Biochemist: An exposed phenylalanine sits on a strand of our target, a DUF1330 domain-containing protein from Chloroflexota, with the side chains of an 82-residue minibinder gathered around it.

The target sequence is: MQNSKENEMAVYSISSITVKNWDIYKEYMEKVPAIIEKHGGKYLVRGGDILSDDTSWGPQRIVILEFPNIEQMKAFRDSEEYKPVAALRHKAADSEGFVVMGHDQ

The starting binder is: MSEEERRRREEEERRRREEPLVREIERLSAGMGFTRRQLLLFVRLIPILYANPGRPVTPEDILESFRRFLAMGGPEYFDPPN

Structure prediction before any mutation:
Amino acid sequence: MQNSKENEMAVYSISSITVKNWDIYKEYMEKVPAIIEKHGGKYLVRGGDILSDDTSWGPQRIVILEFPNIEQMKAFRDSEEYKPVAALRHKAADSEGFVVMGHDQ
Amino acid sequence: MSEEERRRREEEERRRREEPLVREIERLSAGMGFTRRQLLLFVRLIPILYANPGRPVTPEDILESFRRFLAMGGPEYFDPPN
Repeated sequence: MQNSKENEMAVYSISSITVKNWDIYKEYMEKVPAIIEKHGGKYLVRGGDILSDDTSWGPQRIVILEFPNIEQMKAFRDSEEYKPVAALRHKAADSEGFVVMGHDQ
Repeated sequence: MSEEERRRREEEERRRREEPLVREIERLSAGMGFTRRQLLLFVRLIPILYANPGRPVTPEDILESFRRFLAMGGPEYFDPPN
């Protein structure tokens, strides 16, 4: 089969999030970390105080997730346990972003 | 200069710096269904991912990231779960 499969390439989900309903978004924030962790993901950036004027151009929050490979990111994205939690985020916020491969060597 | 005027100048400068890069990725992705807003978002968010105090992110770094994004399937990977 494909021996060149890149199991070792991390993938990164980077999102710009504008929260419209903080009560609902807080529920999302409480529920989603366990599902992310279950699929091997971890937060590299999870909102917080803005440390640089460079980010004043637009986003309210930046979230960056790292997954060990694209298969685990897809498993998280498409999981049945994430569906009702994703619905909370959709109701509470506008989110835009993309997934990219890690950039090594 | 007022605060509002300063912000306007900063935004104009940012758009001027971004425009050539946005046009290039528009050209690379022609026919794939990306909106200009999605491409601008890519240009603006990639530097955050690759931020390194000793090495600023260049337009060439962003282009390389975009080419890799297209190679992995592009449109499927816009609007990630989070």

How do they meet?

Structural biologist: Every structure and binding outcome here is computed, not measured. That target residue is Phe98, and the binder reaches it from helix 2, helix 3 and the C-terminal loop. Helix 2 also lies across the target's Tyr12, Ile14, Trp57 and Val100.

Biochemist: The first step is L49D, in helix 2. What happens?

Structural biologist: Predicted binding is sharply reduced. Leu49 rests against the target's Tyr12 and Ile64, whereas the aspartate variant cannot be placed reliably. Burying a charge on that nonpolar patch is probably too costly. The starting design remains the running best.

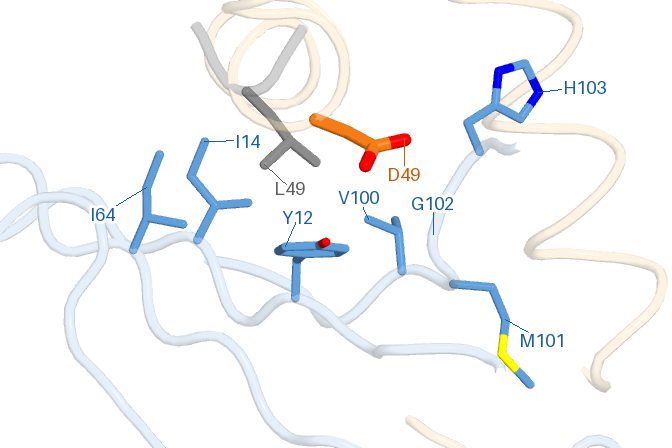
L49D is overlaid on the earlier pose near target Tyr12 and Ile64, with the old side chain gray, the new one orange and target residues blue. These views use one predicted model apiece and draw its polar contacts as dashes; the discussion ignores those that don't recur across predictions.

Biochemist: What about N82D, at the C-terminus?

Structural biologist: Predicted binding is essentially unchanged, so Asn82 stays. The asparagine hydrogen-bonds to target Ser15 and, through its backbone, to Tyr28 and Tyr82. Aspartate gives these up and lies against target His90, which suggests that the chain end can settle in more than one way.

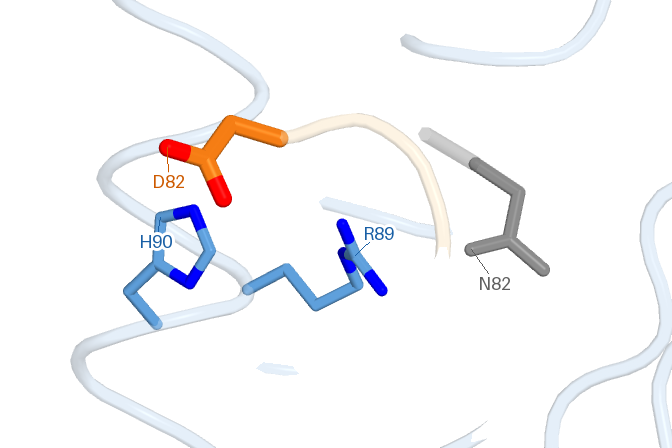
N82D is shown near target Arg89 and His90, with the old binder overlaid on the new pose.

Biochemist: And P53L, in helix 2?

Structural biologist: It is predicted to bind far better, and becomes the running best. Proline has no consistent partner, but leucine reaches target Tyr12. The neighboring binder Asn52 gains contact with target Val45 and Ile64, and binder Arg14 forms a salt bridge with target Asp54. Covering the aromatic ring probably helps, and removing a proline may also steady the helix.

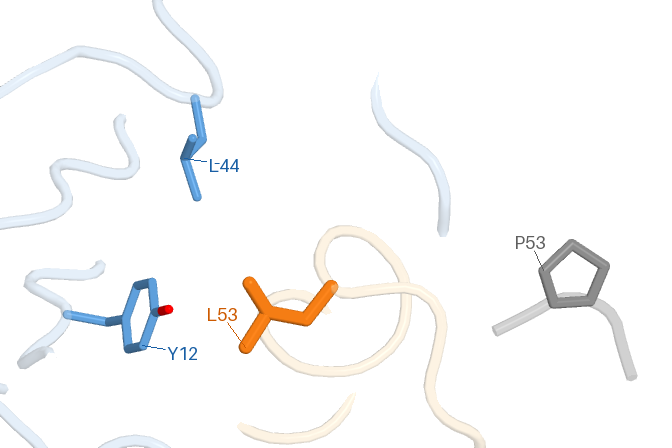
P53L is shown beside target Tyr12 and Leu44, with the old binder overlaid on the new pose.

Biochemist: With Leu53 in place, what does N52V do next door?

Structural biologist: Predicted affinity is about the same, and Asn52 is kept. Valine still touches target Val45 and Ile64 and adds Leu44, but loses asparagine's contact with Leu51, including a hydrogen bond to its backbone. The nonpolar gain may offset the polar loss.

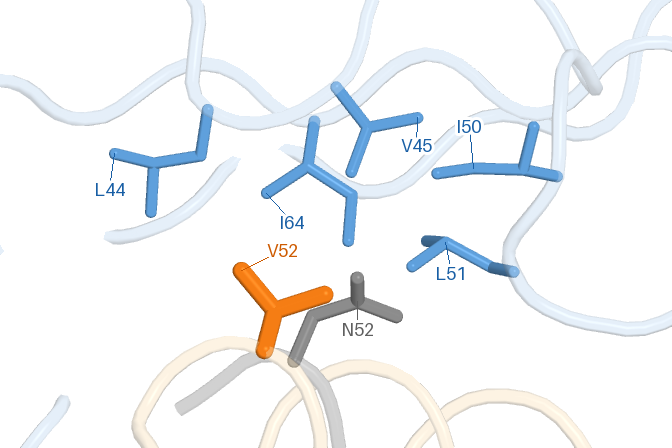
N52V appears among target Leu44, Val45, Leu51 and Ile64.

Biochemist: How does D79E fare in the C-terminal loop?

Structural biologist: It is expected neither to help nor to hurt, so it is not adopted. Glutamate loses the salt bridge from Asp79 to target Arg89, while the main-chain hydrogen bond with target Gly97 survives. That salt bridge appears dispensable.

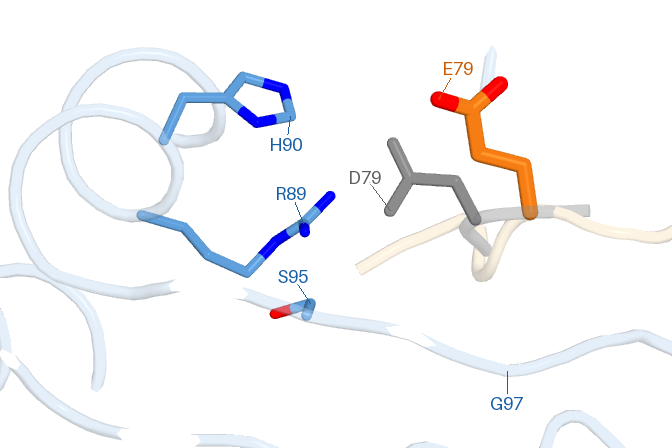
D79E is drawn with target Arg89 and Gly97.

Biochemist: Back in helix 2, what about R44M?

Structural biologist: Predicted affinity is much lower. Methionine lies against target Trp57 as arginine does, but binder Leu45 loses that ring and binder Arg14 loses its bridge to target Asp54. Arginine's flat, charged tip suits a tryptophan face, so merely touching the ring may not be enough.

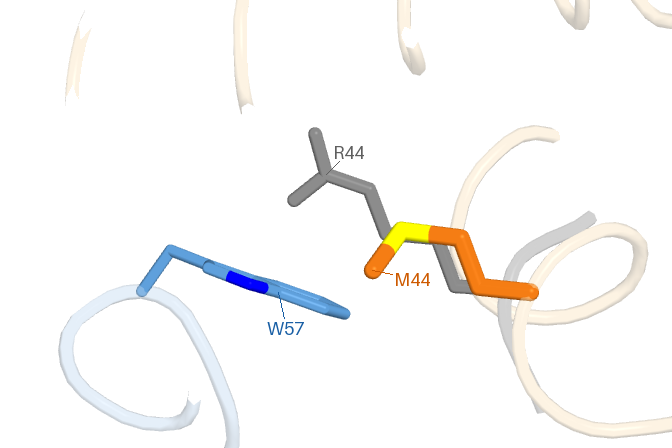
R44M is shown against target Trp57.

Biochemist: What follows from F78I, in the loop?

Structural biologist: That change is expected to hurt badly. Phe78 contacts target Glu96 and Phe98, and isoleucine keeps only Phe98. Farther away, binder Ala51, Asn52 and Leu53 all lose contacts. A side chain branched close to the backbone may reshape the loop and shift the whole binder.

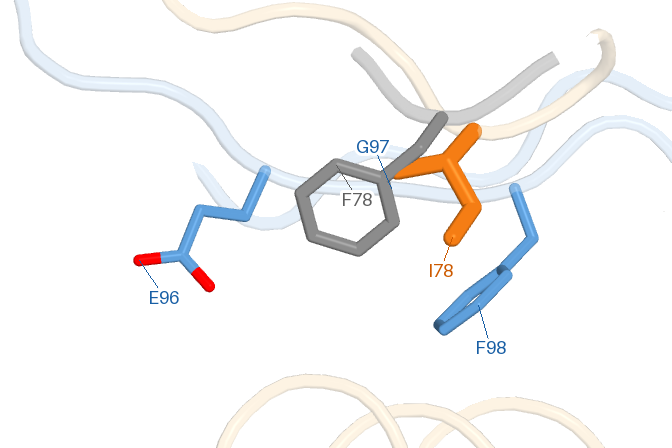
F78I appears beside target Glu96, Gly97 and Phe98.

Biochemist: Suppose helix 2 takes L45F.

Structural biologist: It is predicted to bind worse. Leu45 sits among target Ile14, Trp57 and Phe98, while phenylalanine trades Trp57 for Ser16 and Ile62. Binder Arg44 also comes away from Trp57, so the larger ring seems to make room at its neighbors' expense.

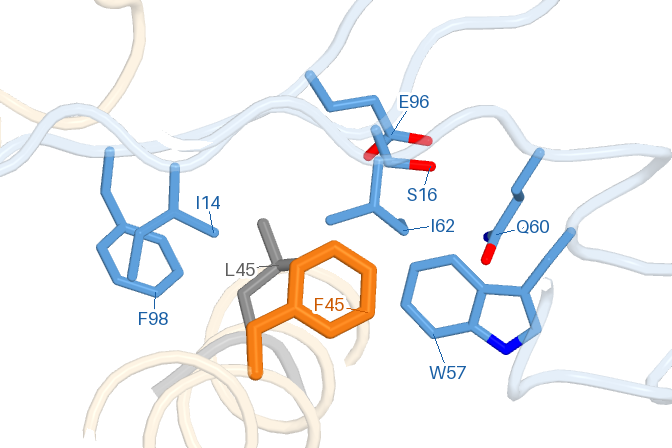
L45F is surrounded by target Ile14, Ser16, Trp57, Ile62 and Phe98.

Biochemist: How does L53V compare with the running best?

Structural biologist: Predicted binding is reduced, and leucine stays. Both side chains touch target Tyr12, though with valine the binder's Arg68 loses its hydrogen bond to the backbone of target Gly102. Leucine's longer reach and greater preference for helices may account for the difference.

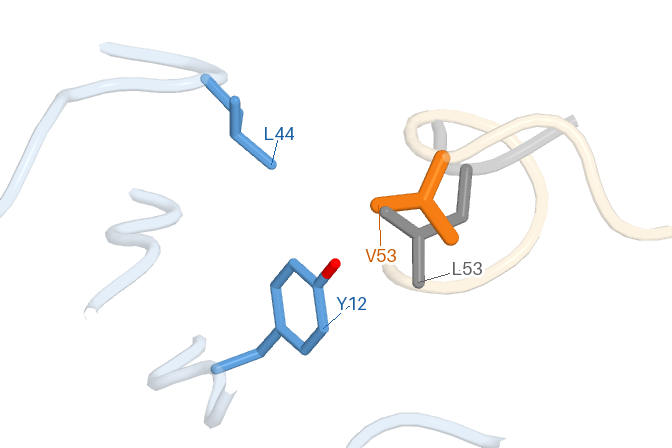
L53V is drawn next to target Tyr12 and Leu44.

Biochemist: And L49M?

Structural biologist: Its predicted affinity is lower. Methionine keeps target Tyr12 but exchanges Ile64 for Ile14 and Val100, while binder Ile48 loses Ile14. Taken with the aspartate result, this suggests that the site selects for leucine's shape as well as its nonpolar character.

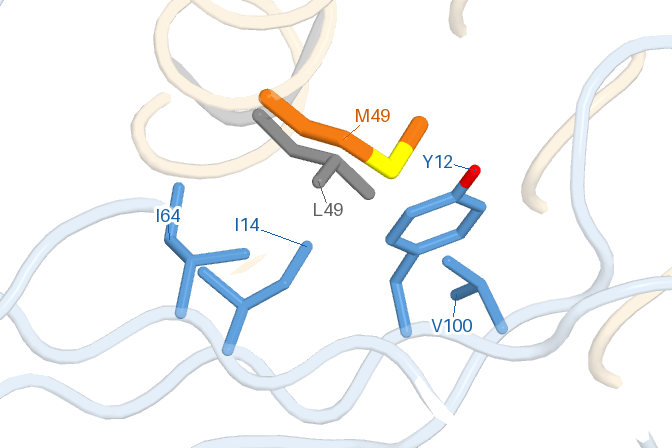
L49M appears among target Tyr12, Ile14, Ile64 and Val100.

Biochemist: The next step is Q38W, also in helix 2. What is the outcome?

Structural biologist: The variant is predicted to bind far worse. Gln38 only grazes target Phe98, whereas tryptophan presses against it and hydrogen-bonds to the backbone of Gly97. However, binder Ile48, Ala51 and Asn52 lose contacts farther along the helix. The added bulk may tilt the helix out of its seat.

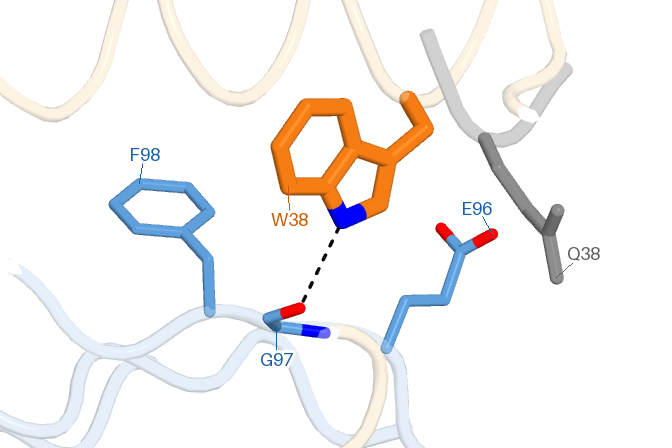
Q38W is shown with target Glu96, Gly97 and Phe98.

Biochemist: What does P75A do in the loop?

Structural biologist: It leaves predicted binding much as it is, and is not carried forward. Neither proline nor alanine makes a lasting contact with the target, which fits the lack of effect.

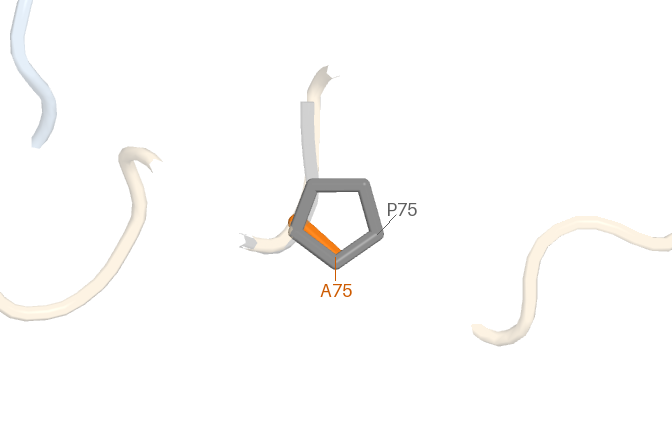
P75A is shown with no target residue near enough to draw.

Biochemist: What about R44V?

Structural biologist: Predicted binding is greatly reduced. Arg44 leans on target Trp57, but the valine variant has no dependable placement, so its contacts cannot be read. Like methionine, valine lacks the charged tip, and it is much shorter too. Both results point toward a specific need for arginine's chemistry.

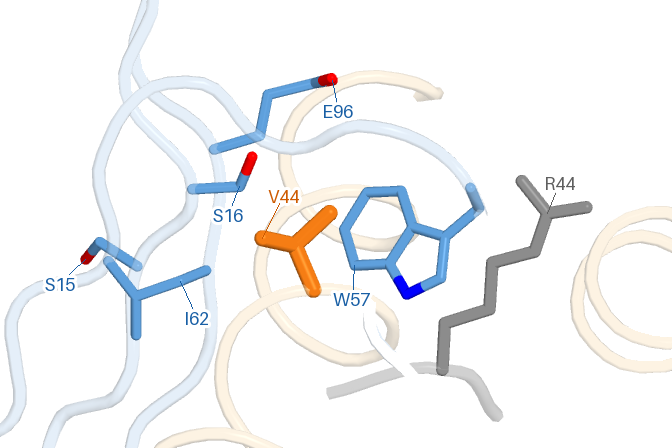
R44V is overlaid on the earlier pose near target Trp57, Ile62 and Glu96.

Biochemist: And F78N?

Structural biologist: Predicted affinity is far lower. The ring that meets target Glu96 and Phe98 is gone, and the binder's position becomes uncertain. A polar amide may be poorly satisfied against Phe98. The running best still carries only P53L.

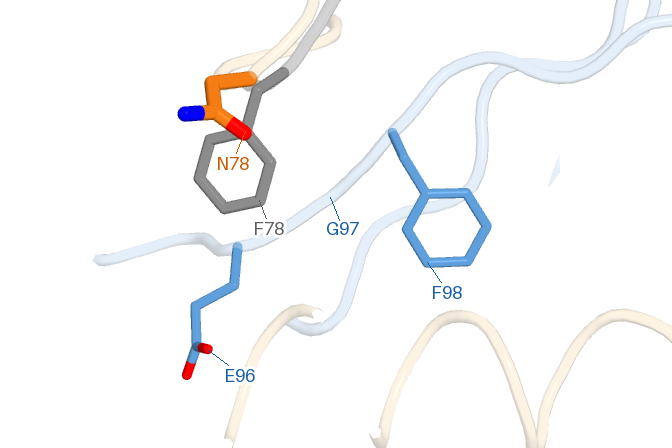
F78N is drawn near target Glu96, Gly97 and Phe98.

Biochemist: How about F78A at the same position?

Structural biologist: Predicted binding is improved, making this the new running best. Alanine keeps target Phe98 and lets go of Glu96. Binder Asp79 loses its bonds to target Arg89 and Gly97, but binder Pro81 gains target Met73, and binder Asn82 hydrogen-bonds to target Ser15. A methyl group may let the loop settle better than the ring does, without isoleucine's branching or asparagine's polarity.

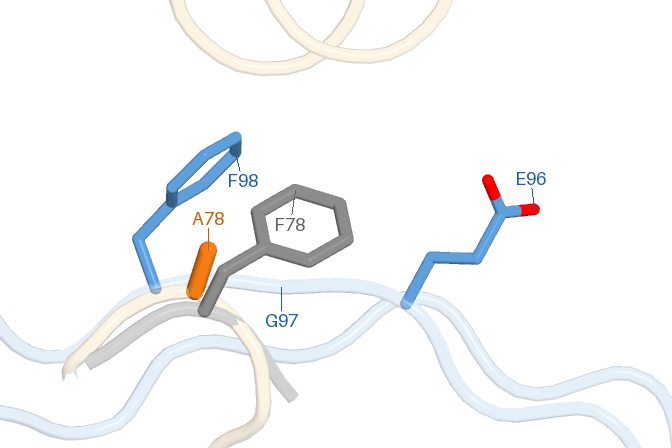
F78A appears alongside target Glu96, Gly97 and Phe98.

Biochemist: On that background, what does F42M do in helix 2?

Structural biologist: It is expected to hurt a great deal. Phe42 spans target Phe98 and Val100, and with methionine no trustworthy arrangement emerges. A flexible chain probably cannot replace the broad, rigid ring on this strand.

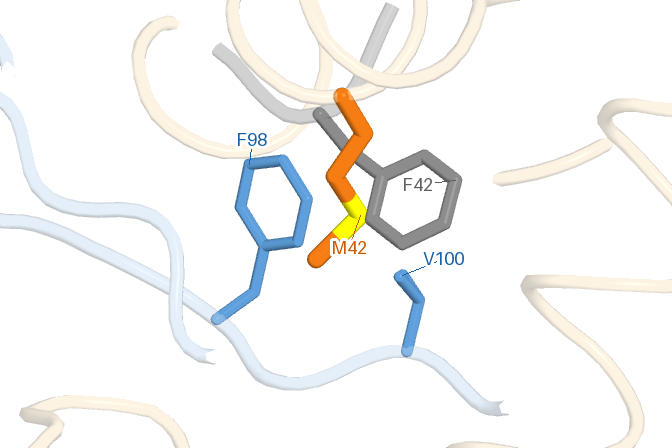
F42M is shown beside target Phe98 and Val100.

Biochemist: And R37K, in the same helix?

Structural biologist: Predicted binding is effectively unchanged, so Arg37 remains. Lysine preserves the salt bridge with target Glu96, suggesting that either positive side chain serves.

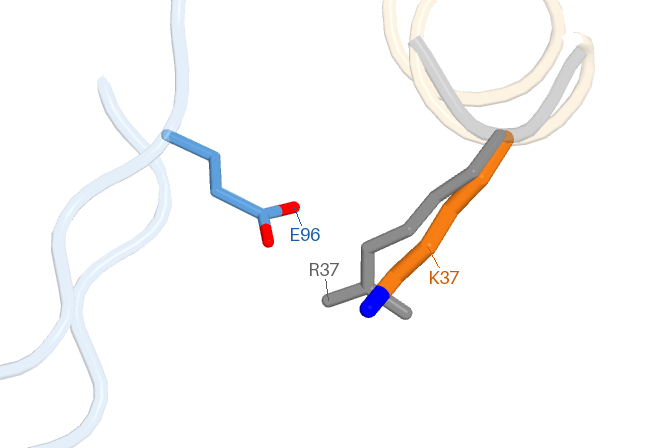
R37K is drawn with target Glu96.

Biochemist: Which design comes out best overall?

Structural biologist: The one carrying P53L/F78A, which is predicted to bind far better than the start and has a confidently modelled interface.

Its sequence is: MSEEERRRREEEERRRREEPLVREIERLSAGMGFTRRQLLLFVRLIPILYANLGRPVTPEDILESFRRFLAMGGPEYADPPN

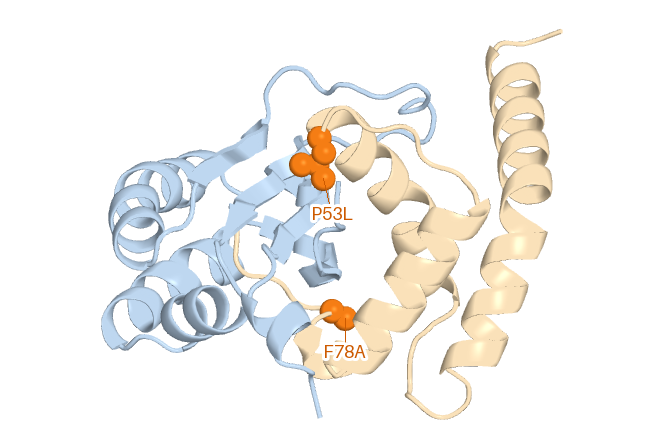
The whole complex shows the target in pale blue and the binder in pale orange, with the P53L/F78A side chains as orange spheres.

Biochemist: So what does this target want from a binder?

Structural biologist: The predictions favor a helix with closely fitted nonpolar side chains lying across the target's strands. On the binder, that means an aromatic Phe42 over target Phe98 and Val100, Leu45 among target Ile14, Trp57 and Phe98, and Leu49 and Leu53 against target Tyr12. They also favor arginine at binder position 44, beside target Trp57, and a small alanine at 78, where the loop passes Phe98. Binder positions 37, 52, 75, 79 and 82 tolerate the substitutions tried.

They disfavor a charge at 49, methionine in place of Phe42 or Leu49, nonpolar replacements for Arg44, a shorter side chain or proline at 53, and isoleucine or asparagine at 78. Larger rings at 38 and 45 are also expected to hurt, since their new contacts come with losses elsewhere along the interface.